Swaps in a minibinder against a plasmid pRiA4b Orf3-like protein

The site posed a problem of mixed chemistry: a helix carrying both nonpolar side chains and arginines lay beside loops bearing glutamates and aspartates. A binder had to cover the nonpolar surface while accommodating charges of both signs. The target was a plasmid pRiA4b Orf3-like domain-containing protein from Alphaproteobacteria, and the binder had 80 residues. All structures and effects on binding here came from computation, not experiment.

Target sequence: MVTVNPKTDILQIKITLLHLKPVVWRRVLVPAGLSLKRLHDTIQAAMGWYDQHMYEFHVGERRYGARDFDDGLDPGVADANNVKLSSLVANGVERFLYVYDFGDDWRHEIVIEAAKAAEPGIDYPIFVDGERRCPPEDCGGPPGFEALLEAISDPDHPDHEDVLDWLGEPYDPDDIERYIIDAQLSRIARSRRGGMKARGRPRKTG

Starting binder: MAGEYYIAIRDPATGRFLMPDNADGFDEETGRYRFTEEDFDNAAEGARFFLVFEDAAGEIRVVEITENQARRAVRLRRSR

Folding the sequences together gives this model.
């Protein structure tokens, strides 16, 4: 059983969006003490999504999601705010599922790849690397995204112009927009709940 | 406020950074103007767009991005 220090350690995690070809994935470094709610925020930022749909984490038989929204909750769903990544690691969890948008069913495999000490002078979370632009919100899940890619890649496709109009802006499937991800994660790193302050710097709490 | 990012727009004719047309773009906490999606319609053709943010090491980054990337960054900021 691996034990990590939630206050000083970081986790390297790989987030793979399932059922897509080519594969869409991200790798980030996050505080080991990050809650599953804050991991959701991190994934949204890394994918460039707008956090407009419900989500759940599935860890073995257990499900975690938002509880602040629905008083008539399914009793099988625990609050994602109350579970830390370090606790999952201590229980031997190395991989689990994240589902965003129950209609489009965007399923992600989350893999905890490594644990290490935070680097001095660095605020977490940070983006490491990734491939391929995330599917647009509401494009119809993996089948809809595959259809979208086919339509935009071929100017002679019967839906080419309609899909471009629906997108309303250029969509480059190879451009993850790295600096926007960096900026979004920097916001999380400096929030009171989502980040870990750089090791060794004086801290001021508000 | 530390950790926030914003968009800067540079006028192609003067080389100066543009100000939003309305007061909603002014952030009193940082003393800086932020563009909204409406403000992009007022930018001159050929304007250059920059993402300004503090990186993980605490250094200010200024990165040239496309207009569409700037619009998307504004939408993402608003979604949170």

At the start, binder L51, F53 and V63 lay along the target helix around Y179 to A183, while E4 and E54 paired with its R187 and R190. The binder's second helix brought R72 and R75 to the target's acidic loops and L76 to target G48 and Y50. Each mutant was built on the running best and compared with it.

The first mutant was A2S+E4R+D55N. Predicted outcome: a large loss of affinity. Binder E4 had formed a salt bridge with target R187, whereas R4 held no steady contact. N55 kept the backbone hydrogen bond to target R190, and S2, like the alanine, only grazed that residue. Charge reversal beside an arginine was the likeliest cause, though it was not tested alone.

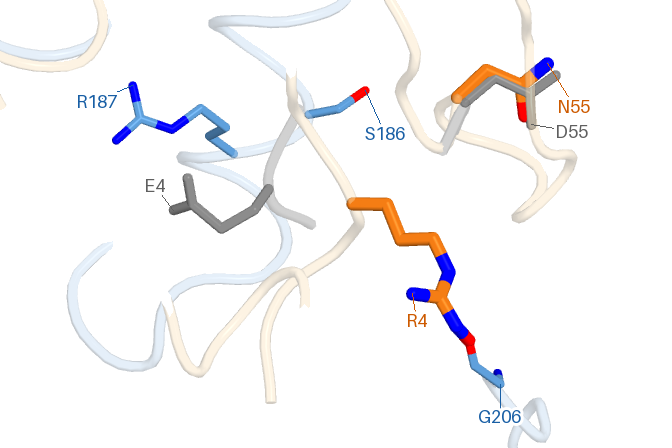
D55N and E4R near target S186 and R187, with old side chains in gray, new ones in orange and target residues in blue. The close-ups each come from a single predicted structure, whose polar contacts are dashed; some don't hold up in repeat predictions, and the text doesn't count them.

Introduced into the binder, E54V+R75L+R77Y gave a severely compromised predicted affinity, and no reliable complex emerged. Binder E54 and R75 had formed salt bridges with target R190 and E169, while R77 had only brushed R187. Valine and leucine could replace neither charge pairing, which may have mattered.

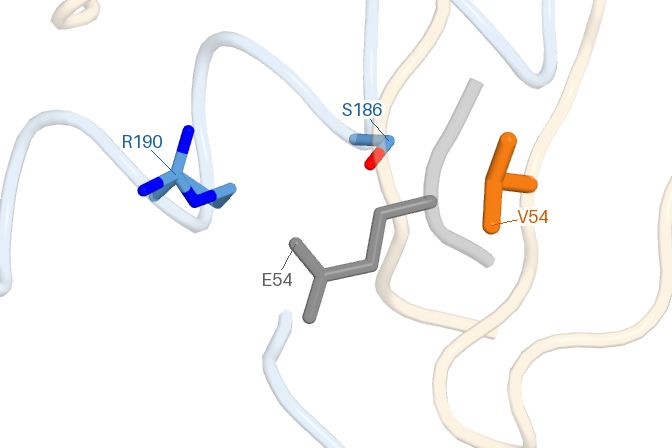
E54V with target S186 and R190.

For M1L+R80Q, the predicted binding verdict was neutral. Neither residue at binder position 1 engaged the target steadily. Binder R80 had hydrogen-bonded to the backbone of target D41 and rested on A45, but sat near the like charge of R187. Q80 merely skimmed Q184 and R187, so lost contacts and relieved repulsion may have cancelled.

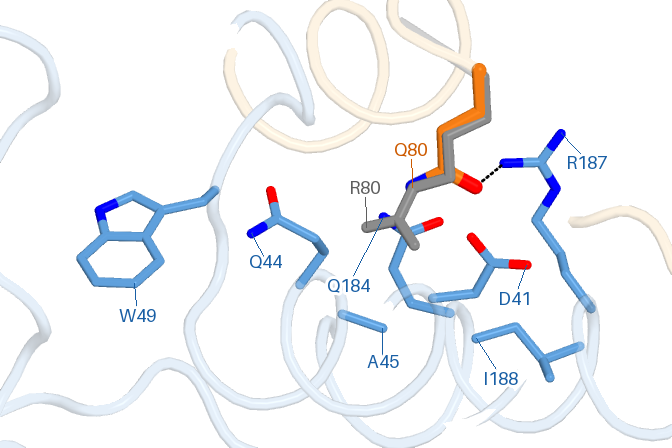
R80Q with target D41, A45, Q184 and R187.

Next came A2S+R80Q. Predicted outcome: essentially no change in affinity. Q80 again made only glancing contacts, and S2 stayed at the fringe of target R190. Binder R77 settled against target R187, while N68 left P170. The tolerance of A2S here pointed to E4R or D55N as the trouble in the first mutant.

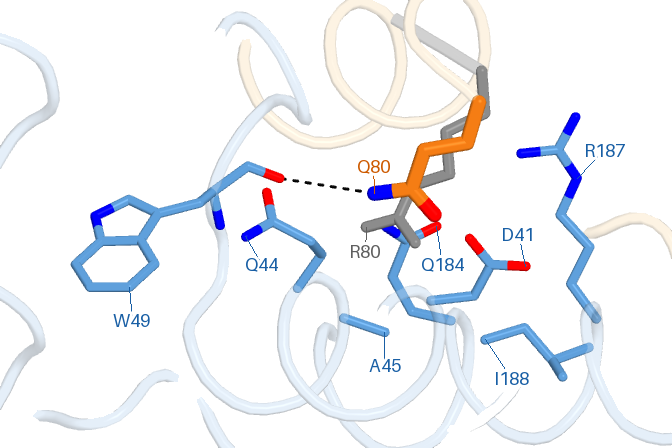
R80Q with target Q44, W49, Q184 and R187.

With D55E+R72G+R80H in place, predicted affinity fell steeply, and the binder could not be placed with confidence. Binder R72 had bridged target E169 and E177, despite the nearby positive R133. Glycine removed that side chain and tends to destabilize helices, making it a stronger suspect than the swaps at D55, which bonded through its backbone, or R80.

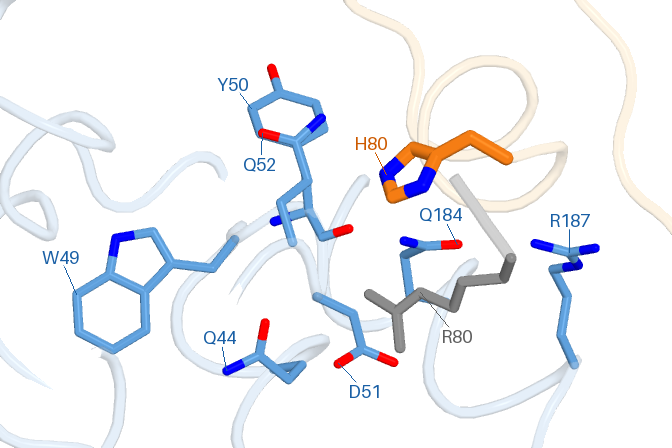
R80H laid onto the earlier design's pose, with target Q44, W49 and R187.

For G3E+L51Y+R72H, the computed verdict was strongly unfavorable, again without a trustworthy binding mode. Binder G3 had lain at the edge of the target helix, and L51 against its Y179, I180 and A183. Tyrosine may have crowded that patch, while the shorter, mostly neutral histidine was a poor candidate to reproduce the salt bridges of R72.

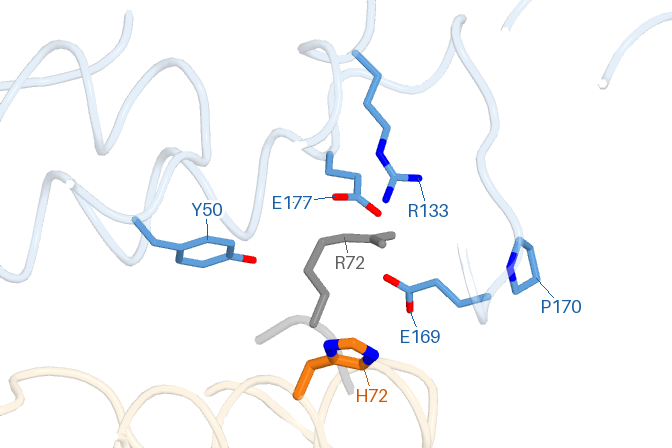
R72H with target R133, E169 and E177.

The following mutant was E4S+R72A+R80K. Predicted outcome: a large loss of affinity, with no dependable pose. Although lysine preserved the charge at binder position 80, serine and alanine removed the partners of target R187 and E177. Since alanine suits helices, the result hinted that position 72 needed more than helix stability, but E4S clouded that reading.

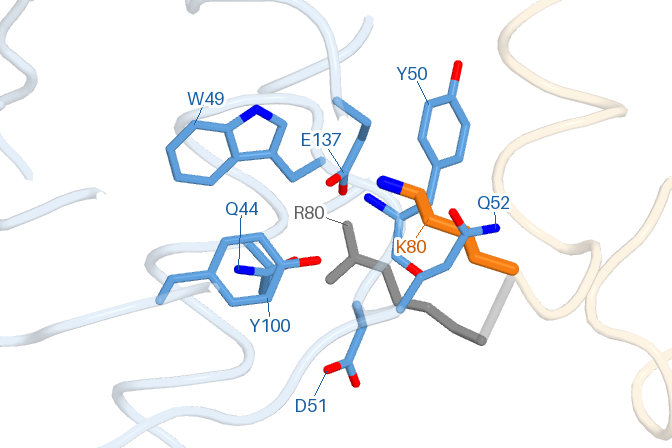
R80K laid onto the earlier design's pose, with target Q44, W49 and D51.

Introducing L51F+E54A greatly compromised the modelled affinity. F51 covered the same target residues as leucine, and A54 retained backbone hydrogen bonding but lost the salt bridge to target R190. Nearby, binder Q69 moved from target I180 to Y179, and R72 lost its bridge to E169. The larger ring may have disturbed the neighboring helix, or the shortened side chain at 54 may have been costly.

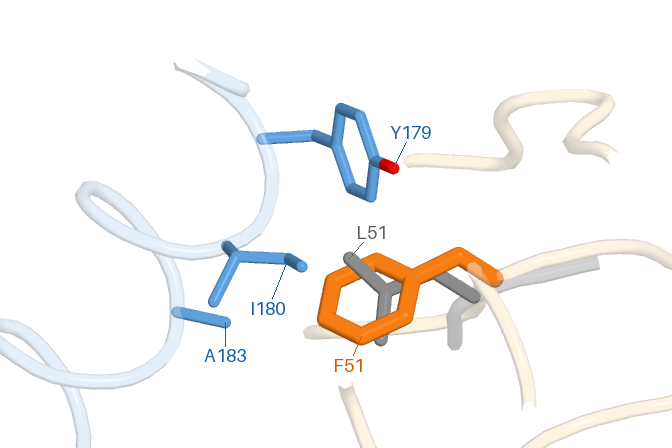
L51F with target Y179, I180 and A183.

Looking at A73N+R80K, the predicted verdict was heavily unfavorable. Binder A73 had made no steady contact; N73 brushed target I180 and Q184, and K80 kept none of the arginine's contacts. The pose shifted, breaking the bridges from binder E4 to target R187 and from R75 to E169. Asparagine, polar and poorly suited to helices, may have fitted badly beside I180.

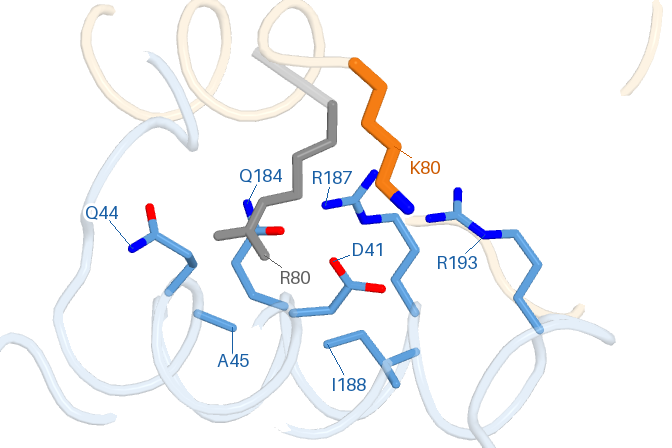
R80K with target D41, Q44, A45 and R187.

Then came E54Q+A56P+N68A. Predicted outcome: about the same affinity. Q54 exchanged the salt bridge to target R190 for a hydrogen bond and still lay against it, suggesting that a long polar side chain could serve without charge. P56 kept the backbone bond to target D123 and added packing against I126. A68 touched target P170 as asparagine had.

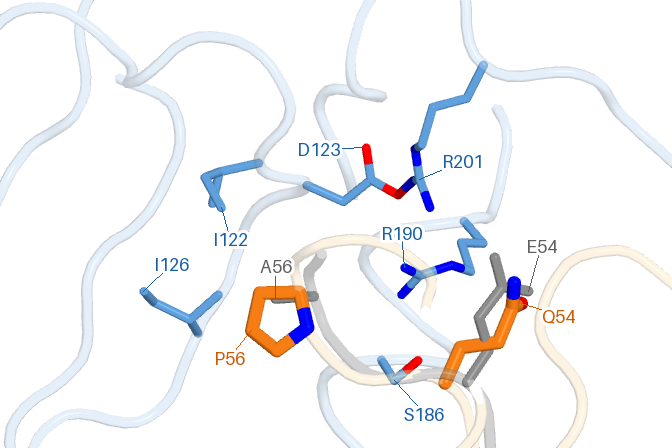
A56P and E54Q with target D123, I126, S186 and R190.

Once E4M+A57D+R75K was introduced, the expected affinity dropped sharply. M4 gave up the salt bridge to target R187, and D57 remained peripheral, near G121 and I122. K75 lay on target Y50 instead of pairing with E169, so keeping the charge had not kept the interaction. The broken charge pairs plausibly explained the drop.

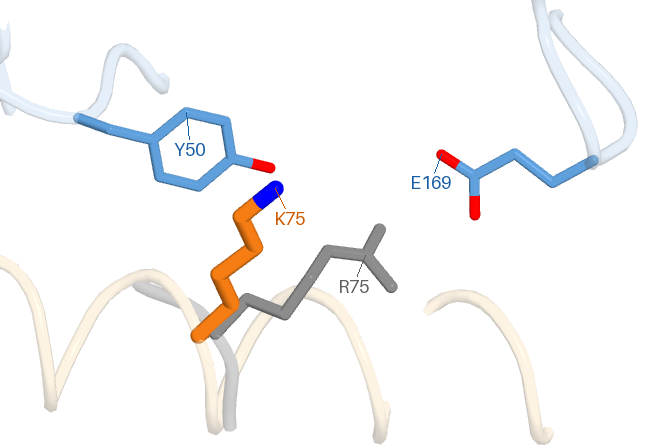
R75K with target Y50 and E169.

For N22D+R34Y, the predicted verdict was favorable, and this mutant became the running best. Neither binder position touched the target steadily before or after, so contacts did not explain the gain. Both swaps made the binder's charge more negative, but any effect through charge or folding remained conjecture.

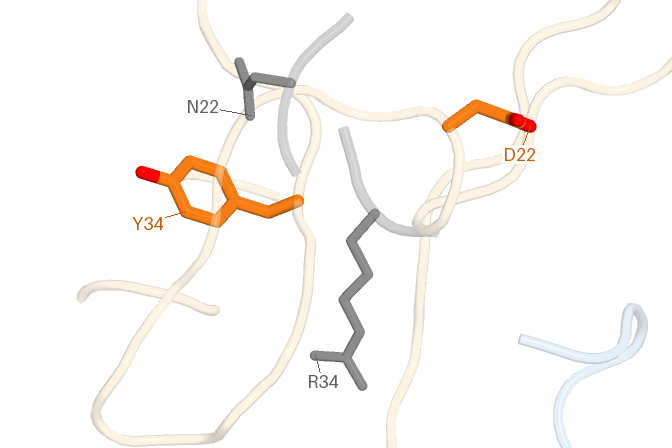
N22D and R34Y, with the old binder laid onto the new pose and no target residue close enough to draw.

On that background came A57L+N68M+R72K. Predicted outcome: a loss of affinity. L57 gained packing on target I122 and a backbone hydrogen bond to R201, while M68 lay on E169 rather than P170. K72 kept the bridge to target E177 but lost the one to E169. Arginine's broader charged group may have been better able to serve both glutamates.

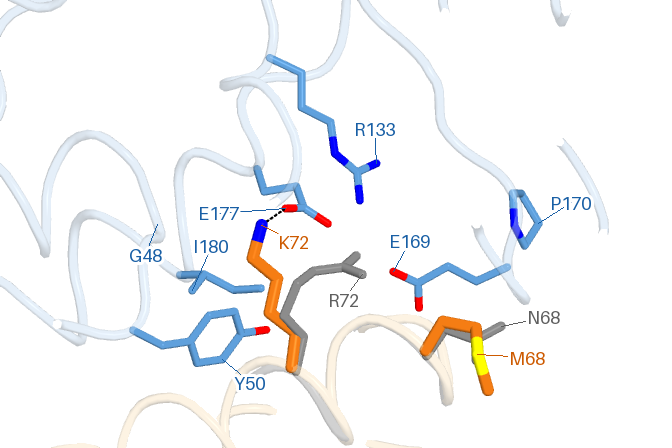
R72K and N68M with target R133, E169, P170 and E177.

Placed in the running best, E4D+R72D left predicted affinity badly compromised, with no credible complex. D4 preserved the charge but shortened the reach toward target R187. D72 would have put an acid where arginine had paired with target E169 and E177, and repulsion there seemed the more likely cause.

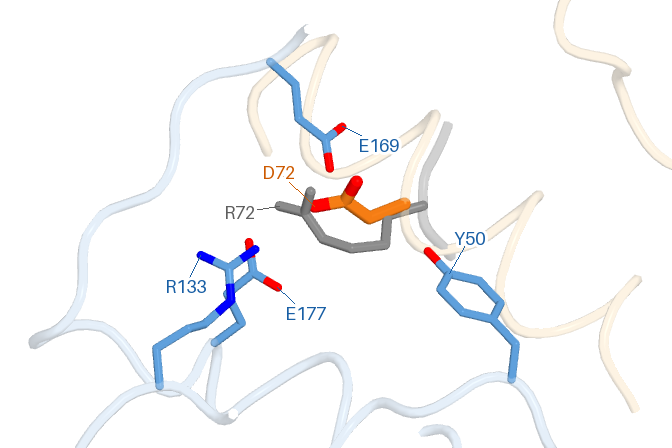
R72D laid onto the earlier design's pose, with target R133, E169 and E177.

As for F53L+L76I+R80G, the modelled verdict was strongly unfavorable, and the binder found no convincing position. Binder F53 had covered target D182 and A183, L76 had rested on G48 and Y50, and R80 had by now formed a salt bridge with D41. Losing the ring, adding a beta-branched side chain to the helix and removing the terminal arginine could each have contributed.

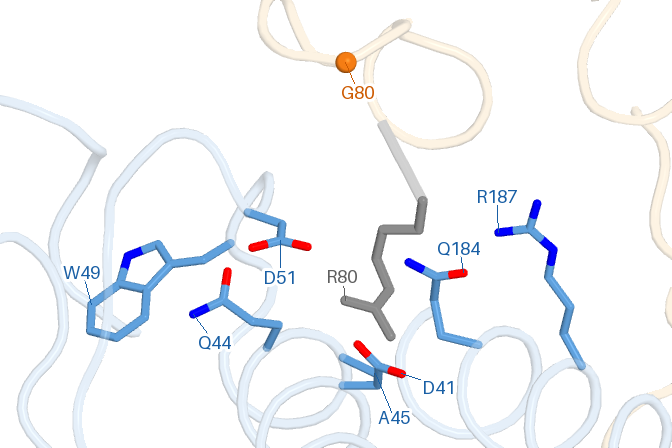
R80G laid onto the earlier design's pose, with target D41, Q44 and R187.

The next mutant was Y6F+A56P+R77Y. Predicted outcome: a gain of affinity, and the swaps were kept. Binder position 6 stayed out of steady contact, and P56 again added packing on target I126. Where R77 had only grazed target R187, Y77 lay against it and hydrogen-bonded to it through the backbone, plausibly replacing a like charge with a ring suited to arginine. The pose shifted, bringing binder F26 onto target R201 and P202, and Y33 onto K204. No swap could be credited alone, since A56P had also appeared in a neutral mutant and R77Y in a much poorer one.

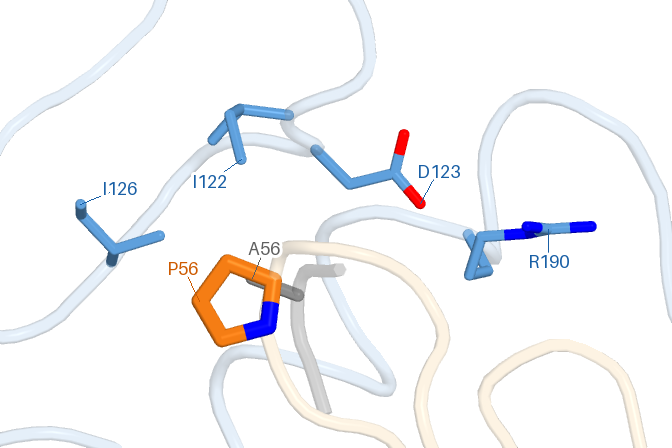
A56P with target I122, D123, I126 and R190.

That last mutant was the overall best, carrying Y6F+N22D+R34Y+A56P+R77Y. Its interface was modelled with confidence, and its predicted binding was far better than that of the start.

Final binder: MAGEYFIAIRDPATGRFLMPDDADGFDEETGRYYFTEEDFDNAAEGARFFLVFEDPAGEIRVVEITENQARRAVRLYRSR

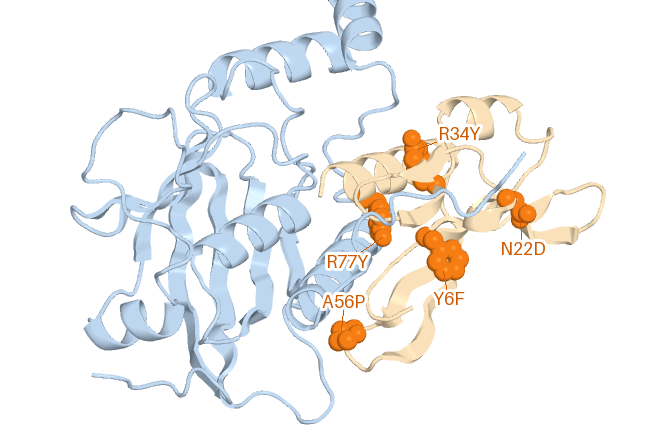
The whole final complex, with the target in pale blue, the binder in pale orange and the side chains that differ from the start as orange spheres.

For this target, the predictions favored nonpolar cover of the helix around Y179 to A183, supplied by binder L51, F53 and V63, together with binder L76 against target G48 and Y50. Around these, they favored glutamate at binder position 4 for target R187, and arginines at 72 and 75 for target E177 and E169. Position 54 accepted glutamate or glutamine, and position 80 arginine or glutamine. The best model also set binder P56 against target I126, Y77 against R187, and F26 and Y33 along the target's basic tail.

The predictions disfavored every mutant that replaced binder E4, R72 or R75, even with the same charge, as well as those with an aromatic ring at 51, a small nonpolar residue at 54 or asparagine at 73. Because swaps always came in groups, these preferences remained inferences about individual positions.